The target is phosphohistidine phosphatase from Gallaecimonas.

Target sequence: MQILVMRHGEAEPQITHDAERRLTALGQQQAQAQGQWLKSLGWTPDALWVSTYLRAQQTAEQTLRALDAHPKRLVLPELTPDGNAGAVADLVAASPEIERLLIVSHMPLVSYLVEKLVPGEVPMAFATAQIVVIDIEDGKAKVSLRQLSSVD

Starting binder: MEYLREFYDNLKNLDREELIMFAKHFLKRAKNAESEEEYRLYLIYAIAVLAYLLGIDFEDIEEFF

Co-folded model of the target and the binder:
Amino acid sequence: MQILVMRHGEAEPQITHDAERRLTALGQQQAQAQGQWLKSLGWTPDALWVSTYLRAQQTAEQTLRALDAHPKRLVLPELTPDGNAGAVADLVAASPEIERLLIVSHMPLVSYLVEKLVPGEVPMAFATAQIVVIDIEDGKAKVSLRQLSSVD
Amino acid sequence: MEYLREFYDNLKNLDREELIMFAKHFLKRAKNAESEEEYRLYLIYAIAVLAYLLGIDFEDIEEFF
């Protein structure tokens, strides 16, 4: 099983409600570049788990569009900024049928999720649109790659 | 220490609210640590986040870890 944990791209400042903040043009390009990178590797998700928040949904949309991918989608309140990384990790353990999972969420929750999924991994601060690749083999998890978007 | 510096340098990507949440997380993990190594790890990372919030350069805290 591979899990790609992705922080949303750069977002506009809050004007009214945080959940309605949109990606900037740069944030859209950051996500597109990550999708193009995954396509170049021949990687495609069979499942997407994404925050209810607009900036995360837009990040997932731009990444998948560049990939030309259509995974089974699940929108999770547990992936919002006030969400529950432990609950997400439990759902991963309960989903053995998923081979390639893309998760799109927020800092600091993506950092907590890596801590839960990979015990003993050093803490990480994600850049916008950064992807952390986790390989789970024989019940053992490790971080195999920390991929910055090529667009800054 | 290489990992800590990389972590500190990436804190520029977080806003103030996210940084405060992160510091609180590491303090809670340190409080609930099950070993001395775990306690030290999370306390060091909590200090790094708090130093960043206070505008203290990484070089000024590095030699104490």
């Amino acid at each position: 099983m591979q899990i790609l944990v992705m922080r949303h791209g750069e977002a506009e400042p809050q004007i009214t409600h945080d959940a309605e903040r949109r990606l900037t043009a740069l944030g859209q390009q950051q996500a597109q570049a990550q999708g193009q990178w995954l396509k170049s590797l021949g990687w495609t998700p069979d499942a997407l788990w994404v925050s209810t928040y607009l900036r995360a949904q837009q990040t997932a949309e731009q990444t998948l569009r560049a990939l030309d991918a259509h995974p089974k989608r699940l929108v999770l309140p547990e992936l919002t900024p006030d969400g529950n990384a432990g609950a997400v990790a439990d759902l991963v353990a309960a989903s053995p049928e998923i081979e390639r999972l893309l998760i799109v969420s927020h800092m600091p929750l993506v950092s907590y999720l890596v801590e839960k999924l990979v015990p003993g991994e050093v803490p990480m601060a994600f850049a916008t649109a950064q992807i952390v690749v986790i390989d789970i083999e024989d019940g053992k998890a490790k971080v195999s790659l920390r991929q910055l978007s090529s667009v800054d | 220490m290489e990992y800590l510096r990389e972590f500190y340098d990436n804190l520029k990507n977080l806003d103030r609210e996210e940084l405060i949440m992160f510091a609180k997380h590491f303090l809670k993990r340190a409080k609930n640590a099950e070993s001395e190594e775990e306690y030290r790890l999370y306390l060091i990372y909590a200090i790094a986040v708090l130093a960043y919030l206070l505008g203290i350069d990484f070089e000024d805290i590095e030699e104490f870890f």

Every structure and binding outcome here is computed rather than measured.

We begin with two edits to the binder, N10Q and Y45S, and together they are expected to help. In helix 1, N10 rests against the target's A125. The longer glutamine keeps that contact, reaches target M124 and hydrogen bonds to the backbone of A125. In helix 3, serine gives up most of the tyrosine's contact with target P123. The new hydrogen bond may outweigh that loss, though neither edit is tested alone. This design becomes the parent sequence, the one we build on.

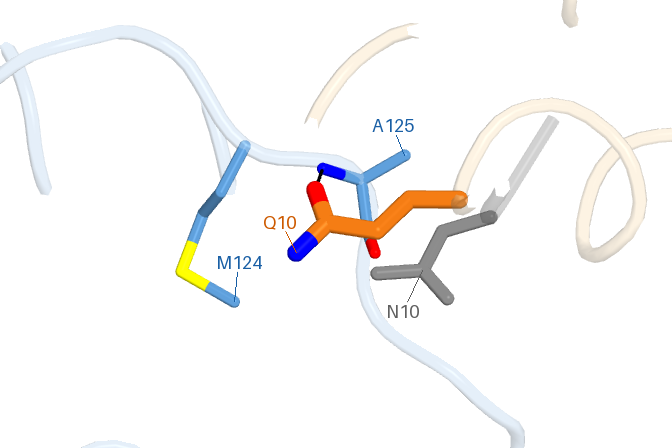
N10Q beside target M124 and A125, with the old side chain gray, the new one orange and the target blue. Each close-up shows one of several predicted models, with close polar atoms joined by dashes; the text goes by what most predictions agree on, which may be fewer bonds.

Next come L14Q and Y42W, a pair expected to hurt badly. The binder's loop residue L14 lies against target M107 and A125, and its Y42, in helix 3, touches target P123. The edited binder cannot be placed reliably, so we can only suspect that glutamine is too polar for its patch or tryptophan too bulky.

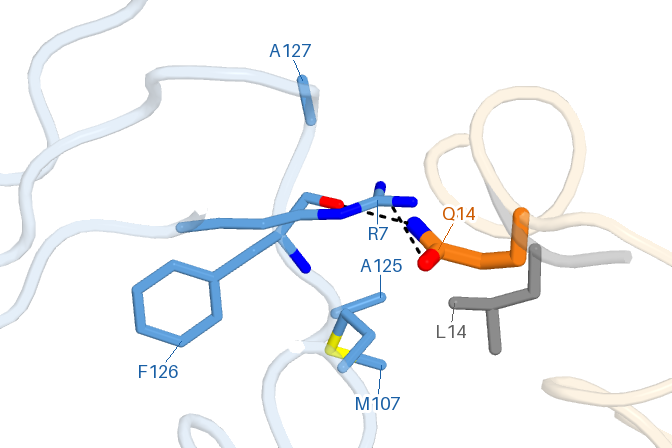
L14Q near target M107, A125 and F126.

In helix 2, we try F22I with H25S, which is expected to hurt. Isoleucine keeps the phenylalanine's contacts with target M107 and P108 but misses S111, Y112 and A125. Serine loses the histidine's packing against target Y112 and E115, along with its hydrogen bond to E115. Shrinking both side chains probably leaves too little of this surface covered.

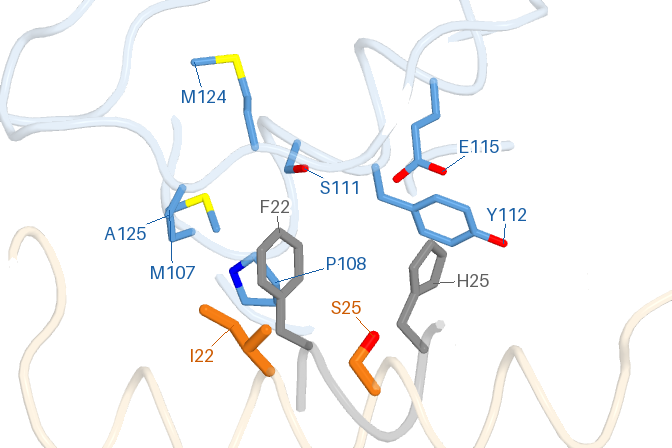
F22I and H25S facing target M107, P108, Y112 and E115.

What about L11F with H25N? Expect it to hurt a great deal. In helix 1, L11 only grazes target A125, and phenylalanine finds no lasting partner. Asparagine at 25 loses target E115 and just brushes Y112. Both replacements of H25 point toward its ring being useful against Y112, although each comes with a second edit.

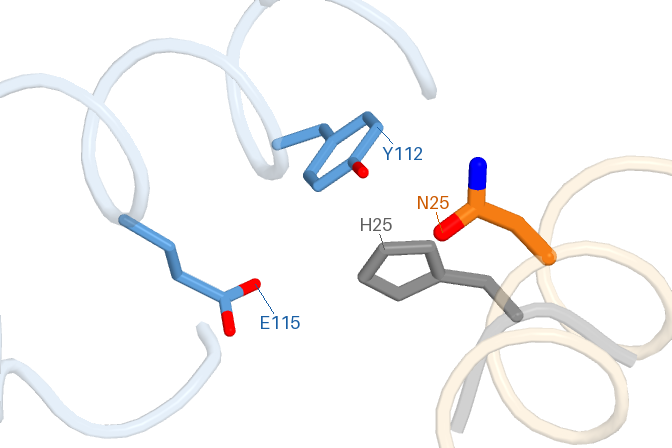
H25N beside target Y112 and E115.

Now take M21R and F22T, neighbors in helix 2. These edits are expected to help. Methionine touches target P108, and its backbone hydrogen bonds to Y112. Arginine keeps P108, adds packing against target P81 and D82, and forms salt bridges with target D18 and D82, despite the target's positive R55 nearby. Threonine retains only P108 from the phenylalanine's broad footprint. Elsewhere, binder D15 gains a salt bridge to the target's own R21, and binder H25 trades target E115 for P108. The new charge pairs plausibly more than repay the lost packing, and both edits enter the parent sequence.

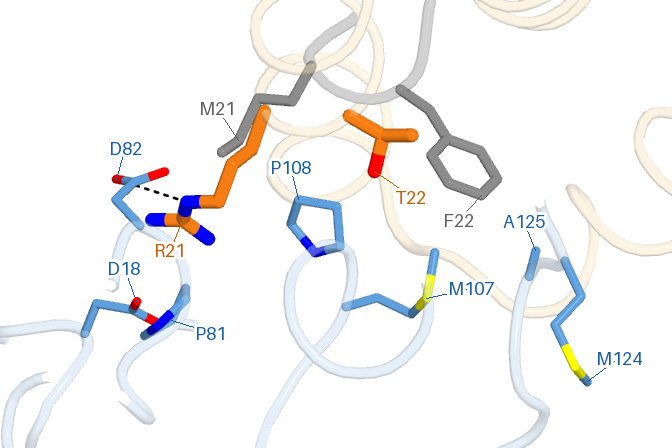
M21R and F22T among target D18, P81, D82 and P108.

Two lysines, E18K and L41K, are expected to hurt severely. In the parent sequence, E18 of helix 2 forms a salt bridge with target R7, and L41 of helix 3 leans on target P123. No dependable arrangement emerges for this design. Facing an arginine with a positive charge is a likely problem, as is charging a nonpolar contact.

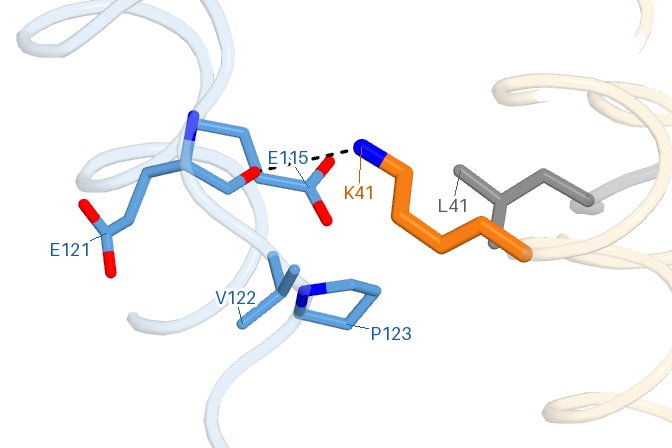
L41K near target E115, E121, V122 and P123.

With R29K and L50I, the edits are expected to hurt considerably. R29, in helix 2, lies against target Y112 and pairs with E115. Lysine does neither and sits near the like charge of target K116. Binder position 50 has no stable contact before or after, while binder N13 and L14 lose contacts around target A125. The lysine is the more visible suspect, but an effect of L50I on the fold remains possible.

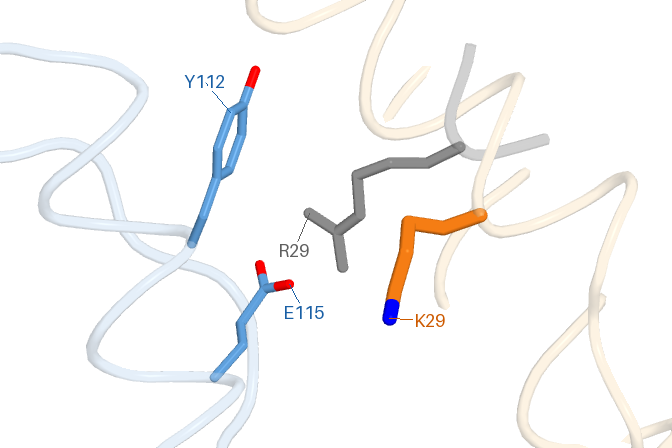
R29K beside target Y112 and E115.

Suppose we combine Q10A and L14D. That is expected to hurt greatly, and the model cannot settle on a bound position. Alanine lacks the amide that Q10 offers to the backbone of target A125, and aspartate brings a charge to where leucine meets target M107 and A125. Either could undermine this patch.

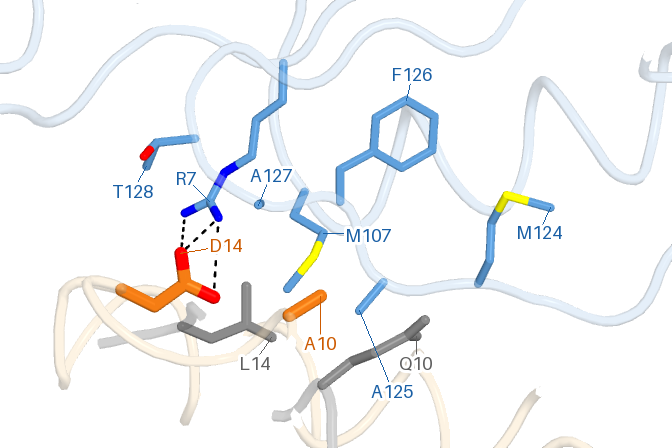
Q10A and L14D around target M107, M124 and A125.

Back in helix 2, E17P and E18F are expected to hurt sharply. E17 only skims target Q14, whereas E18 holds the salt bridge to target R7. There is no trustworthy structure for the result, but phenylalanine cannot make that charge pair, and proline may disturb the helix.

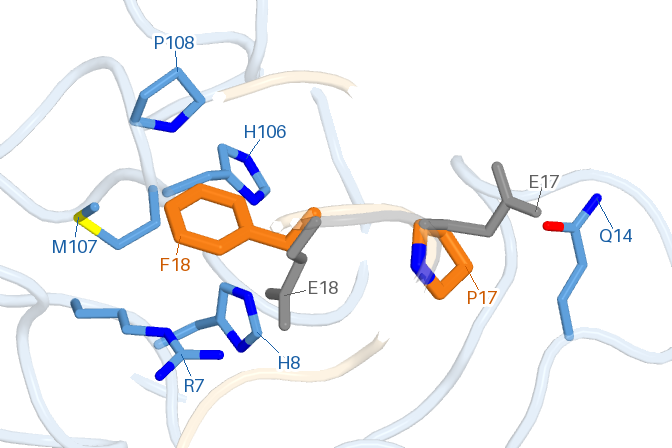
E17P and E18F, laid onto the parent sequence's pose, near target R7, Q14 and M107.

The next design carries R21K and Y42F, which are expected to hurt substantially. Lysine keeps the salt bridge to target D82 and the contact with P108, but loses the bridge to target D18 and the packing on P81 and D82. Phenylalanine at 42 sits against target E115 and P123, where tyrosine hardly reaches E115. Arginine's broad charged group may span the two aspartates in a way lysine cannot.

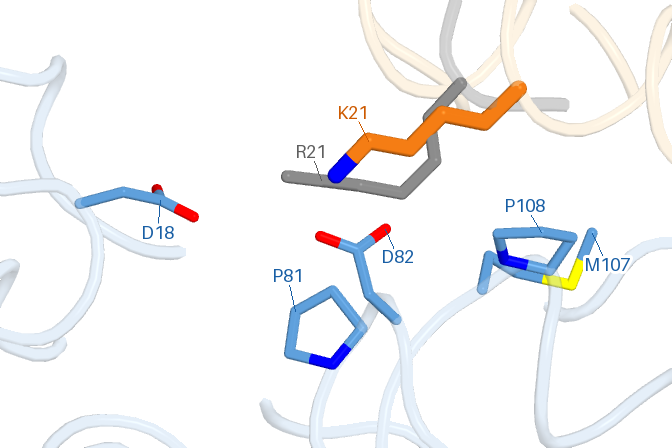
R21K among target D18, P81, D82 and P108.

Pair F7L with E18K, and the edits are expected to hurt a lot. F7, in helix 1, covers target P123, M124 and A125, and leucine may cover less, though the prediction gives no reliable placement to check. Both designs containing E18K end this way, which suggests that target R7 needs an acidic partner.

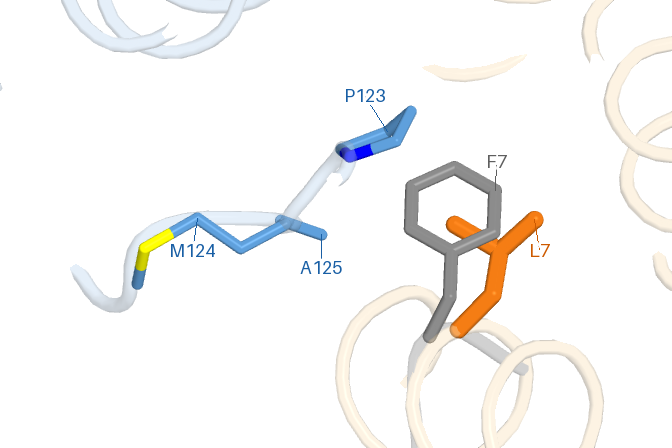
F7L, laid onto the parent sequence's pose, beside target P123, M124 and A125.

Then we have R16E and E18D, early in helix 2. This combination is expected to help. The shorter aspartate preserves the salt bridge to target R7, and position 16 stays without a consistent partner. Binder E17 gains a salt bridge to target R21, while the binder's R21 loses packing against target D82 and P108. A more negative stretch may suit the target's arginines, though the contacts do not say which edit matters. We carry both into the parent sequence.

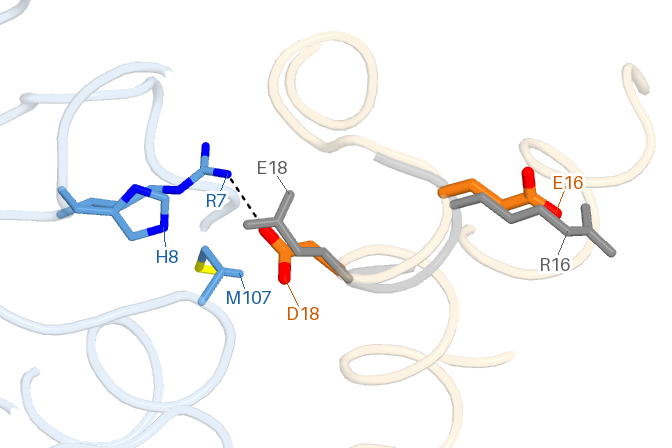
R16E and E18D, shown with target R7, H8 and M107.

How do R29F and Y42E fare? They are expected to hurt markedly. Phenylalanine lies against target Y112, as arginine does. But binder Y42 now hydrogen bonds to target E115, and glutamate replaces that bond with two negative charges side by side. Binder E17 also loses its bridge to target R21. Repulsion at E115 is a reasonable part of the explanation.

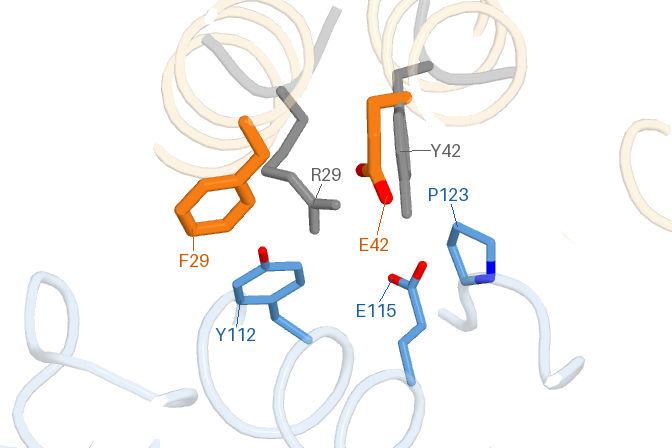
R29F and Y42E facing target Y112, E115 and P123.

In the binder's loop, L14Y and D15E are expected to hurt heavily. Tyrosine keeps target M107, exchanges A125 for R7 and hydrogen bonds to the backbone of F126. Glutamate keeps the bridge to target R21 and adds contact with P13. However, binder Q10 loses target M124 and its hydrogen bond to A125, and binder Y3 leaves target P123. Perhaps the larger loop residues nudge helix 1 out of place.

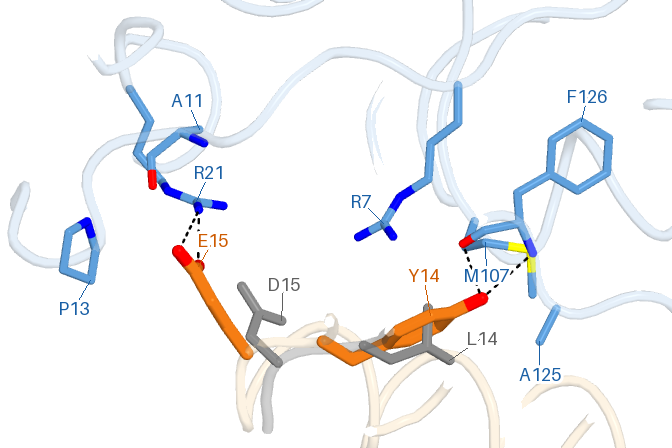
L14Y and D15E among target R7, P13, R21, M107 and F126.

Consider R21A with R29K, expected to hurt by a wide margin. Alanine gives up the salt bridges to target D18 and D82 and the contact with P81, and scarcely reaches P108. Lysine at 29 this time stays on target Y112 and adds a hydrogen bond to it, so the lost bridges look like the likelier cause.

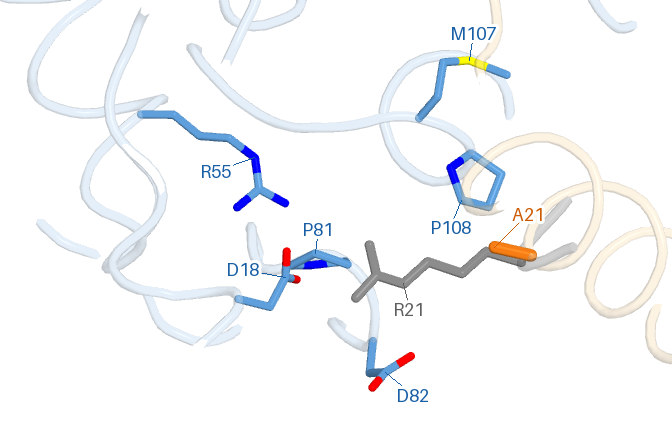
R21A near target D18, R55, P81 and D82.

In helix 1, F7K and N13E are expected to hurt strongly. Lysine keeps target M124 and hydrogen bonds to the backbone of V122, but loses P123 and A125. Glutamate retains the contacts with target R7 and A127, while losing F126 and the hydrogen bond to the A125 backbone. Binder Y3 also comes away from target V122 and P123. This largely nonpolar loop seems a poor home for the added charges.

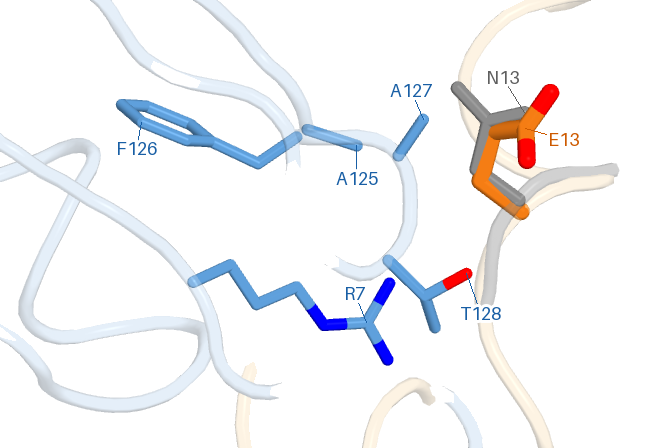
N13E beside target R7, A125, F126 and A127.

The best design overall therefore carries N10Q, R16E, E18D, M21R, F22T and Y45S. It is predicted to bind far better than the start, with a confidently modelled interface.

Final binder: MEYLREFYDQLKNLDEEDLIRTAKHFLKRAKNAESEEEYRLYLISAIAVLAYLLGIDFEDIEEFF

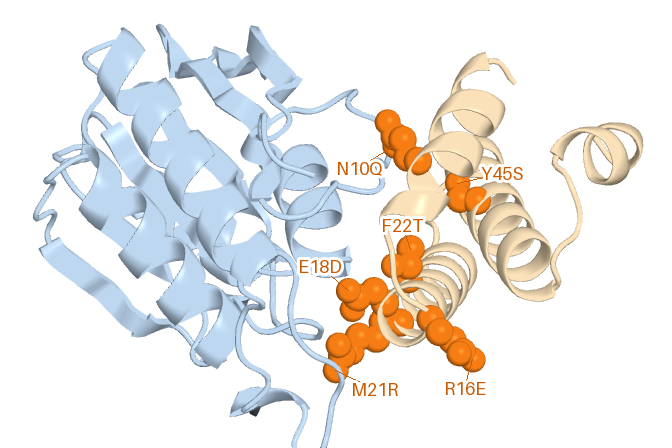
The whole final complex, with the target pale blue, the binder pale orange and the side chains that differ from the start as orange spheres.

So what does this target want? Because the edits come in pairs, each preference is an inference. Along the target loop from V122 to A127 and nearby M107, the predictions favor aromatic binder residues at 3 and 7, leucine at 14, and neutral amides at 10 and 13 that bond to the backbone of A125. They favor acids at binder 15, 17 and 18 to meet target R21 and R7, and arginine at binder 21 to span target D18 and D82. Beside that arginine, a small threonine at 22 suffices, while binder H25 and R29 cover target Y112 and binder Y42 bonds to target E115.

The predictions argue against losing the acid at binder 18, shrinking 21 or 25, putting polar or bulky residues at 14, charging the binding face of helix 1, and placing an acid next to target E115.